# Substitutions in a nanobody designed against a DUF5082 domain-containing protein

The target, a DUF5082 domain-containing protein: MDRKTLEYMTDRTKKATAIVKKIDELSKAAERIVEATAVDFEKGSGSLAWISQQPSNSGRDSAKLVANIKTFVVEAINQEIQQLEEELAAL

The starting nanobody, numbered sequentially rather than by an antibody scheme: QLQLVESGGGLVQAGGSLRLSCTASGSSLVMGWFRQGPGKEREFVAAISSSGSSTYYVDSVKGRFTISRDNAKNTLYLQMNSLKSEDTAVYYCAANRLDPDLRSYWGKGTRVTVSS

This is the structural model for those sequences.
Amino acid sequence: MDRKTLEYMTDRTKKATAIVKKIDELSKAAERIVEATAVDFEKGSGSLAWISQQPSNSGRDSAKLVANIKTFVVEAINQEIQQLEEELAAL
Amino acid sequence: QLQLVESGGGLVQAGGSLRLSCTASGSSLVMGWFRQGPGKEREFVAAISSSGSSTYYVDSVKGRFTISRDNAKNTLYLQMNSLKSEDTAVYYCAANRLDPDLRSYWGKGTRVTVSS
Repeated sequence: MDRKTLEYMTDRTKKATAIVKKIDELSKAAERIVEATAVDFEKGSGSLAWISQQPSNSGRDSAKLVANIKTFVVEAINQEIQQLEEELAAL
Repeated sequence: QLQLVESGGGLVQAGGSLRLSCTASGSSLVMGWFRQGPGKEREFVAAISSSGSSTYYVDSVKGRFTISRDNAKNTLYLQMNSLKSEDTAVYYCAANRLDPDLRSYWGKGTRVTVSS
């Protein structure tokens, strides 16, 4: 194996490792959001903090808001994971 | 740090229309609009998924407001039709980024006044 081939393979492995780590972090974030309750959403950060700044309405309206925002955040995470999986496969 | 700058607010007659814009300094995941009326707490208006394919609206604006985004320009829009006096508020753009804690970012707001 010549030096240029070794450098190329090392670079690809470094990129692949970084992608896998990111996928793992995102998968764990998605699991937390799927299992979160309305109370957890009120305490959260990021997109979840949007819910903690809502004025109270009926409990039904709050539950619908939580469910929809949770779905959007999980959907966004899963789309990013899919993009990262494609990048990994192309290495 | 993500910066959000709203524009397009102003004075409009009831029944009229306005289009709000929010330009982000970078890419973001979920984006949305909130508003704060005189003497009221900030309330949710609408949200849009990162791809733009899915939307959610508070019941009071369904059928009148349309949220959209142009990811090539990092810009969020809110088309507001059939405006009512109760839509008078400061409108805030909100977004999150894909960072370890899914942090939320907010603009400084744009004022919308709907006259009778």

All structures and binding outcomes here are computed predictions, not experimental measurements.

## Y56V

The first variant replaces the binder's Y56, on the strand just after CDR2, with a smaller valine. The starting design has no reliable placement on the target, so the tyrosine's contacts are unknown.

The substitution is expected to make little difference and is not kept. The variant cannot be placed reliably either, which leaves no contacts to interpret.

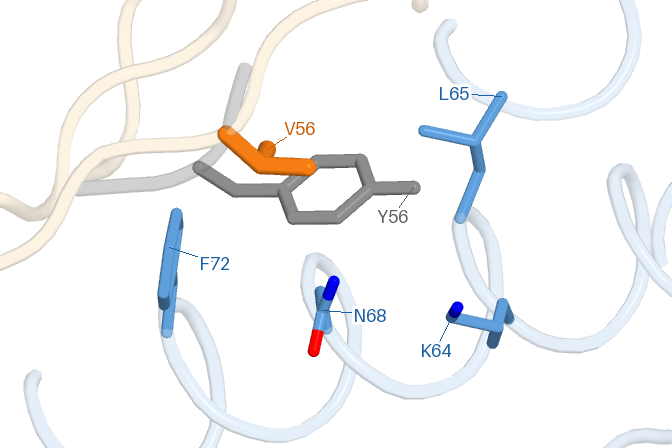
Y56V near target K64, L65, N68 and F72, with the old side chain gray, the new one orange and target residues blue. These views use one predicted model apiece and draw its polar contacts as dashes; the discussion ignores those that don't recur across predictions.

## S54H

In the binder's CDR2, S54, whose partners are also unknown, becomes histidine.

Predicted binding stays about the same, and the serine remains. H54 lies against target F72, a reasonable pairing of two rings, but the contact brings no clear benefit.

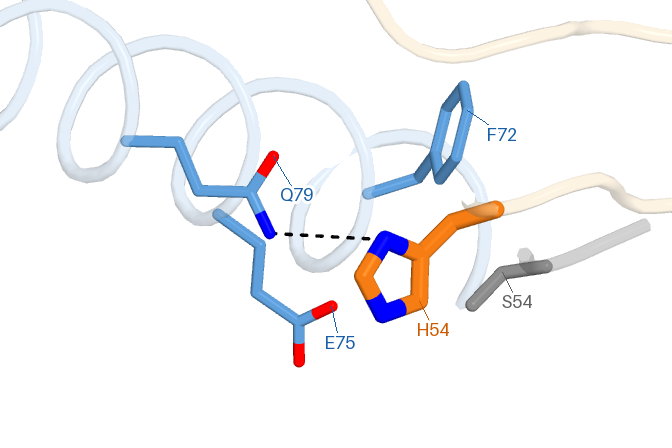
S54H with target F72, E75 and Q79.

## A47K, Y56M and L102D

This variant puts lysine at binder A47 just before CDR2, methionine at Y56 and aspartate at L102 in CDR3. None of the old residues can be assigned contacts.

The combination is expected to hurt, so the starting design stands. The variant's placement is uncertain too. Two new charges could be costly to bury, but no contacts are available to test that idea.

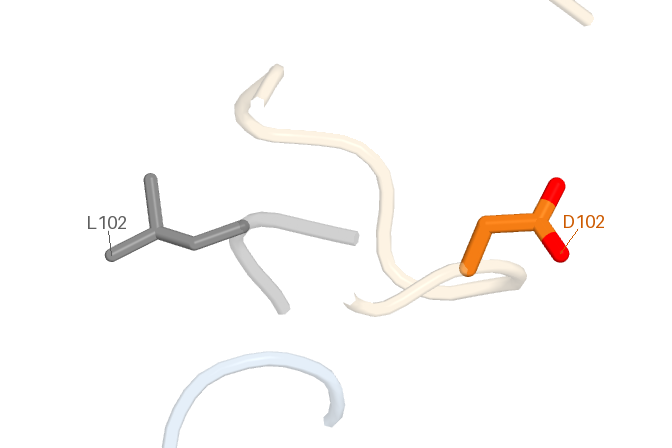
L102D, with the old binder overlaid on the variant's pose and no target residue near enough to draw.

## S53V

Binder S53, another CDR2 serine without known partners, becomes a nonpolar valine.

The change is expected to be neutral and is set aside. V53 makes no consistent contact with the target, which may be why its extra hydrophobic surface adds nothing.

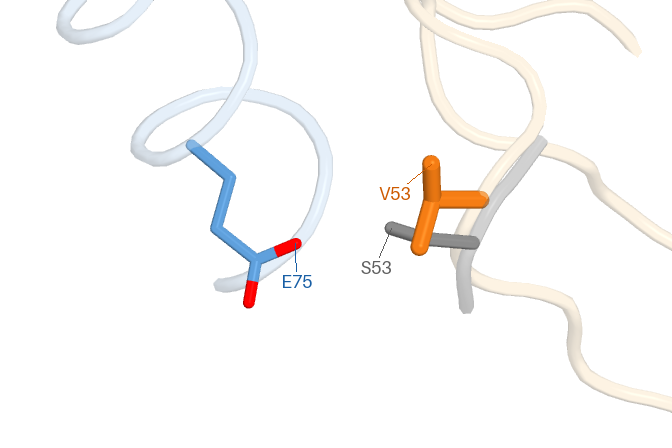
S53V with target E75.

## S104Y

Near the end of CDR3, a large tyrosine replaces binder S104, whose contacts are undetermined.

This is expected neither to help nor to hurt. The nanobody still has no well-defined position on the target, and the starting sequence remains the best design so far.

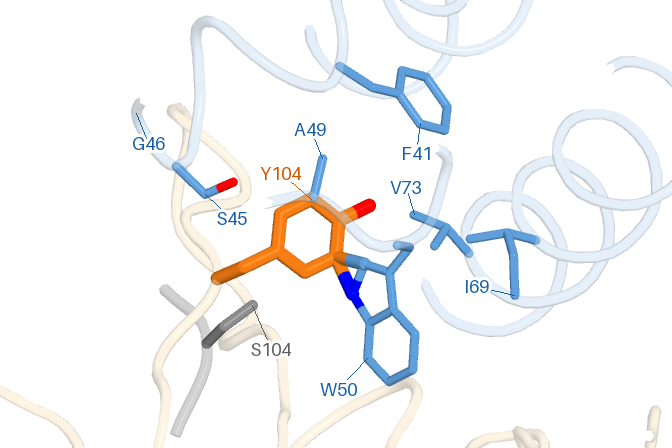
S104Y with target F41, S45, G46, A49, W50, I69 and V73.

## S51Y and P100G

Binder S51 in CDR2 becomes tyrosine, while P100 in CDR3 becomes glycine. Neither old residue has known partners.

The pair is expected to help, and this variant becomes the best design so far, now with a defined pose. Y51 hydrogen-bonds to target E80 and rests against target Q83, whereas G100 only grazes target E25. Tyrosine may reach polar groups on this helix that serine cannot, and glycine may let CDR3 adopt a shape that proline forbids. Neither substitution is tested alone, so their contributions cannot be separated.

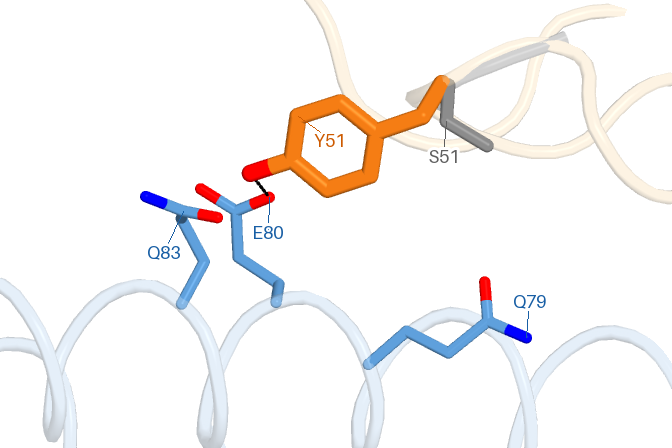
S51Y with target Q79, E80 and Q83, the old binder overlaid on the variant's pose.

## L29F, S54N and G100E

Binder L29 in CDR1, which sits against target E80, becomes phenylalanine. S54, in contact with target F72, becomes asparagine, and G100, at the edge of target E25, becomes glutamate.

Together they are expected to hurt, and none is kept. F29 meets target A76 and I77, N54 hydrogen-bonds to target Q79, and E100 brushes target E25, K28 and R32. Elsewhere, binder N96 loses its hydrogen bond to target W50, and binder L98 loses its packing against target E25. The new contacts may come at the price of shifting CDR3, a reason to look beyond the substituted positions.

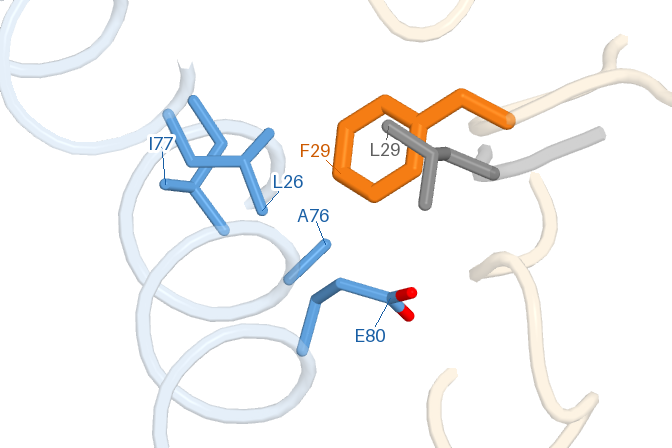
L29F with target L26, A76, I77 and E80.

## S54Y, D101I and L102R

Tyrosine replaces binder S54 beside target F72. In CDR3, isoleucine replaces D101, which forms a salt bridge with target R32, and arginine replaces L102, which nestles against target A29 and I77.

This variant is expected to hurt binding greatly and is dropped. It no longer has a dependable pose. A plausible cause is the charged arginine at a nonpolar site suited to leucine, although the other two substitutions may contribute.

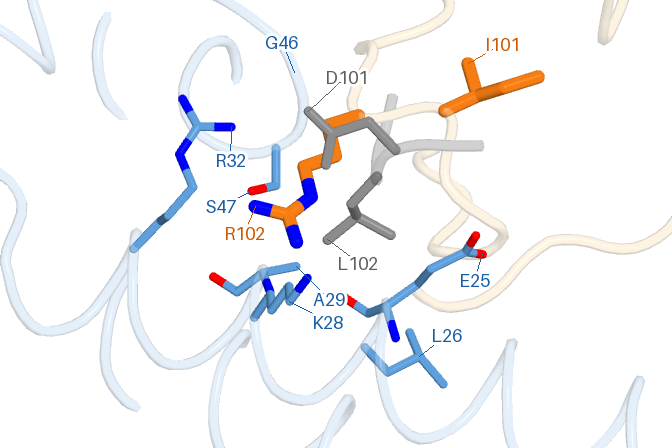
L102R and D101I overlaid on the earlier design's pose, with target residues including A29, R32 and S47.

## V30E and Y51V

Binder V30 in CDR1 lies against target W50 and F72 and becomes glutamate. Y51, with its hydrogen bond to target E80 and its contact with target Q83, becomes valine.

The two are expected to hurt badly, so both are discarded. No trustworthy pose remains. Burying a carboxylate against two aromatic rings is probably costly, and valine cannot supply the tyrosine's hydrogen bond. Either change could account for the loss.

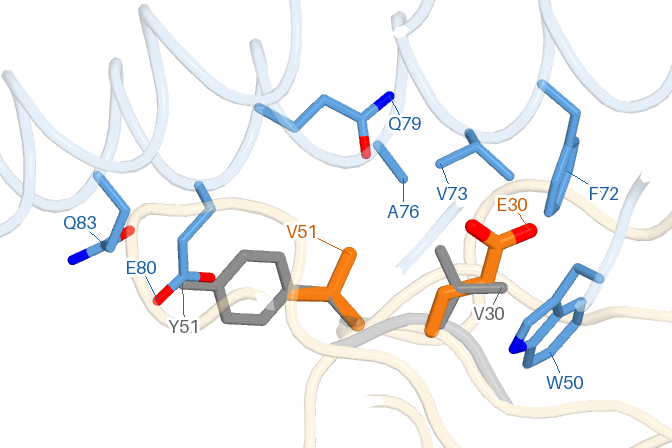
V30E and Y51V overlaid on the earlier design's pose, with target residues including W50, F72, E80 and Q83.

## R103Y

Binder R103 in CDR3, which only skims target G46, becomes tyrosine.

This single substitution is expected to hurt, and arginine stays. Y103 finds no lasting partner on the target. So little contact changes that the interface does not explain the result.

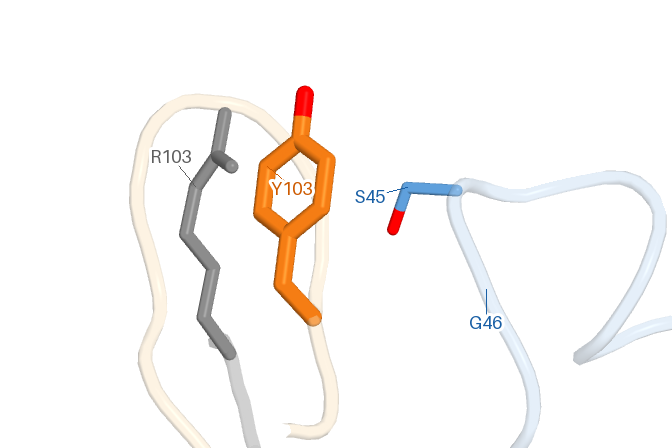
R103Y with target S45 and G46.

## N96L

Early in CDR3, binder N96 both hydrogen-bonds to target W50 and lies against it. Leucine, similar in size but nonpolar, takes its place.

The substitution is expected to help and joins the best design so far. L96 keeps contact with target W50 and also meets target S47 and V73. Because it is the only change, the gain belongs to it. In these largely hydrophobic surroundings, fuller packing is probably worth more than a hydrogen bond from an amide that must shed water to make it.

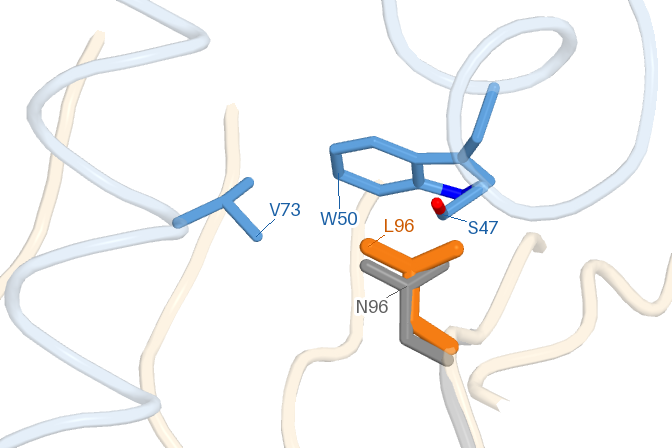
N96L with target S47, W50 and V73.

## I48W and L102T

Binder I48, at the start of CDR2 and in marginal contact with target F72, becomes tryptophan. L102 becomes threonine; the leucine touches target A29, S47 and I77 and shares a backbone-to-backbone hydrogen bond with that serine.

The pair is expected to hurt and is not carried forward. W48 still hardly reaches target F72. T102 contacts target A29 and hydrogen-bonds to target R32, but gives up target S47 and I77. Binder Y51 switches its hydrogen bond from target E80 to Q79, binder S49 settles against target F72, and binder L98 loses its packing on target E25. Threonine may be too short and polar to anchor CDR3, though the bulky tryptophan could also drive the rearrangement.

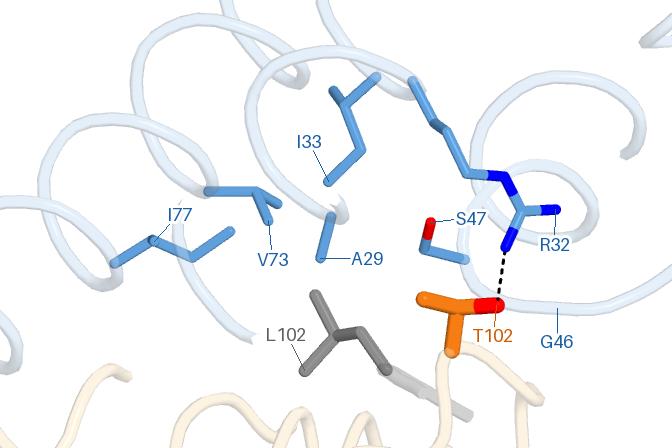
L102T with target residues including A29, R32, S47 and I77.

## V30D, G32A and L96Y

Aspartate replaces binder V30, which rests on target W50 and F72. Alanine replaces nearby G32, which just reaches target W50, and tyrosine replaces L96 among target S47, W50 and V73.

These substitutions are expected to hurt severely, leaving the best design so far unchanged. The variant cannot be placed with confidence. All three positions border target W50, so added charge, crowding or both may disrupt the fit around its ring.

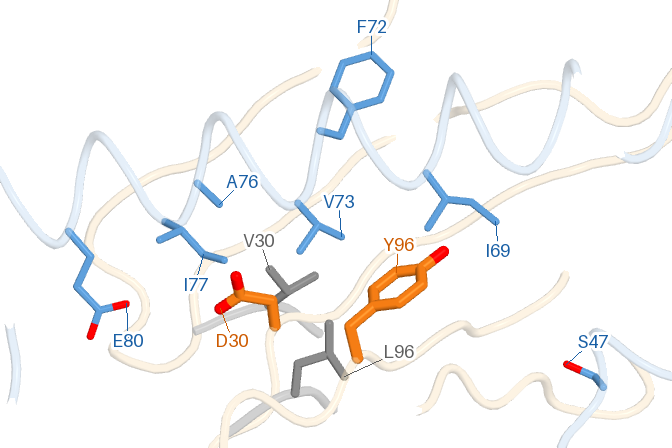
L96Y and V30D with target residues including S47, F72, V73 and I77.

## A95D and G100R

At the base of CDR3, binder A95 lightly touches target W50 and becomes aspartate. G100, in glancing contact with target E25, becomes arginine.

The variant is expected to hurt by a wide margin and is set aside. Its pose is unresolved. Arginine would seem compatible with a nearby glutamate, so suspicion falls more on aspartate near the tryptophan, but neither change is isolated.

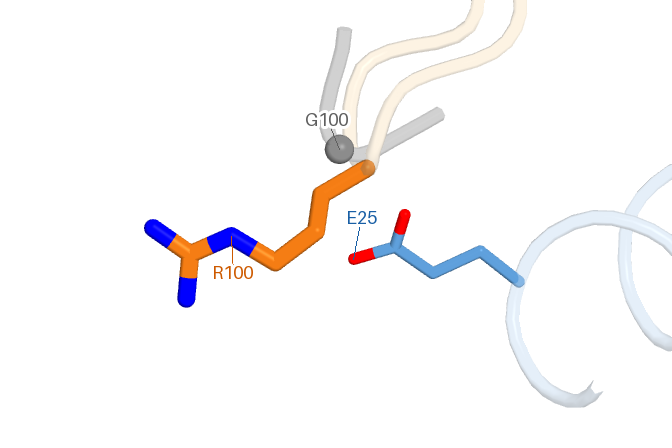
G100R overlaid on the earlier design's pose, with target E25.

## S49N, G100K and D101G

Binder S49 in CDR2, which faintly contacts target F72, A76 and Q79, becomes asparagine. G100, beside target E25, becomes lysine, and D101, the salt-bridge partner of target R32, becomes glycine.

The set is expected to help, and all three enter the best design so far. N49 hydrogen-bonds to target Q79, while K100 and G101 merely graze target E25. The salt bridge is gone, and binder S54 loses its contact with target F72 and a hydrogen bond to target Q79. Asparagine's longer reach may compensate, and a more positive CDR3 may suit target E25. No one substitution can take the credit, but the salt bridge is dispensable in this combination.

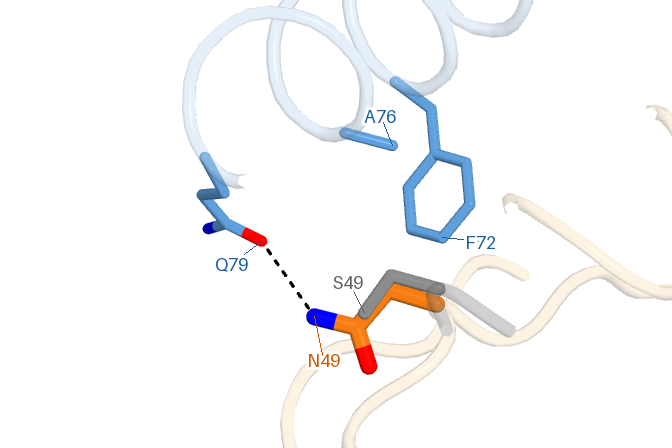
S49N with target F72, A76 and Q79.

## V30E, A47M and R103S

Binder V30 and A47, both against target W50 and F72, become glutamate and methionine respectively. R103, now without a consistent target contact, becomes serine.

The combination is expected to hurt heavily and is rejected. The nanobody loses its defined placement. As in the other variants with an acid at position 30, burying charge is a likely problem, though that change never occurs alone. Methionine may also overfill the space that alanine occupies.

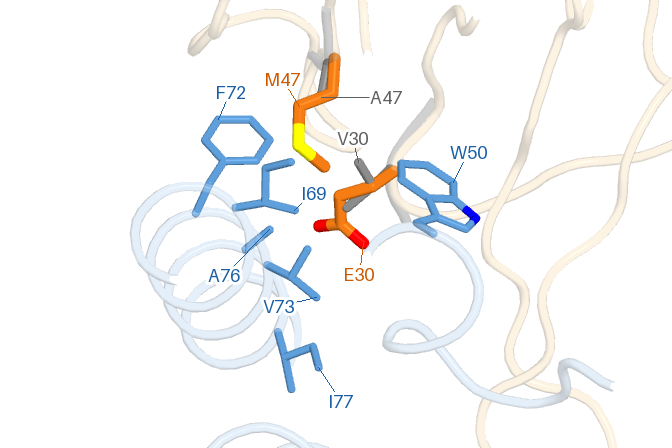
V30E and A47M with target W50, I69, F72, V73, A76 and I77.

## The final design and what the target favors

The best design overall carries S49N, S51Y, N96L, P100K and D101G relative to the start. It is predicted to bind far better than the starting nanobody, with moderate confidence in the modelled interface.

Its sequence: QLQLVESGGGLVQAGGSLRLSCTASGSSLVMGWFRQGPGKEREFVAAINSYGSSTYYVDSVKGRFTISRDNAKNTLYLQMNSLKSEDTAVYYCAALRLDKGLRSYWGKGTRVTVSS

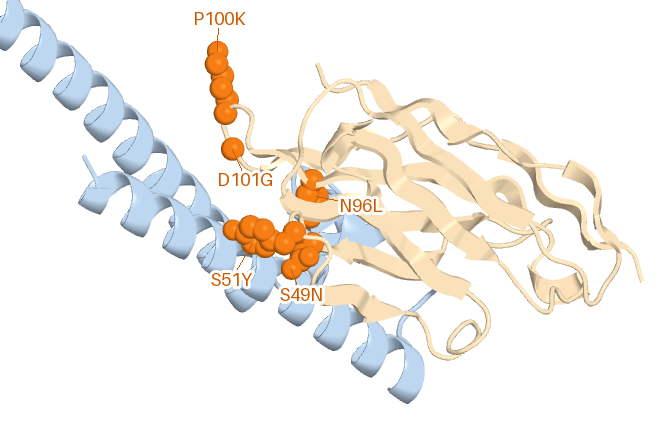
The whole final complex, with the target pale blue, the binder pale orange and side chains that differ from the start as orange spheres.

The predictions favor a close-fitting nonpolar surface around target W50 and F72. Small binder residues V30 and A47 touch both rings, while F34, A94, L96 and W106 also gather around the tryptophan. At position 96, leucine is preferred to asparagine. Binder F44, Y56 and V58 extend the interface over target L65, N68 and I69.

Leucines cover the adjoining helical surface: binder L29 on target A76, I77 and E80, binder L98 on target K22 and L26, and binder L102 on target A29, S47 and I77, with a backbone hydrogen bond to the serine. Toward the rim, the predictions favor polar groups with enough reach, as in binder N49 and Y51 at target Q79, along with lysine and glycine at positions 100 and 101. These rim and loop preferences rest on combined changes.

The predictions argue against charge at binder positions 30, 47, 95 and 102, extra bulk around target W50, and a short polar residue in place of L102, although this evidence also comes from grouped substitutions. Tyrosine at position 103 is disfavored on its own. Overall, they favor preserving the hydrophobic center over keeping any one hydrogen bond or salt bridge.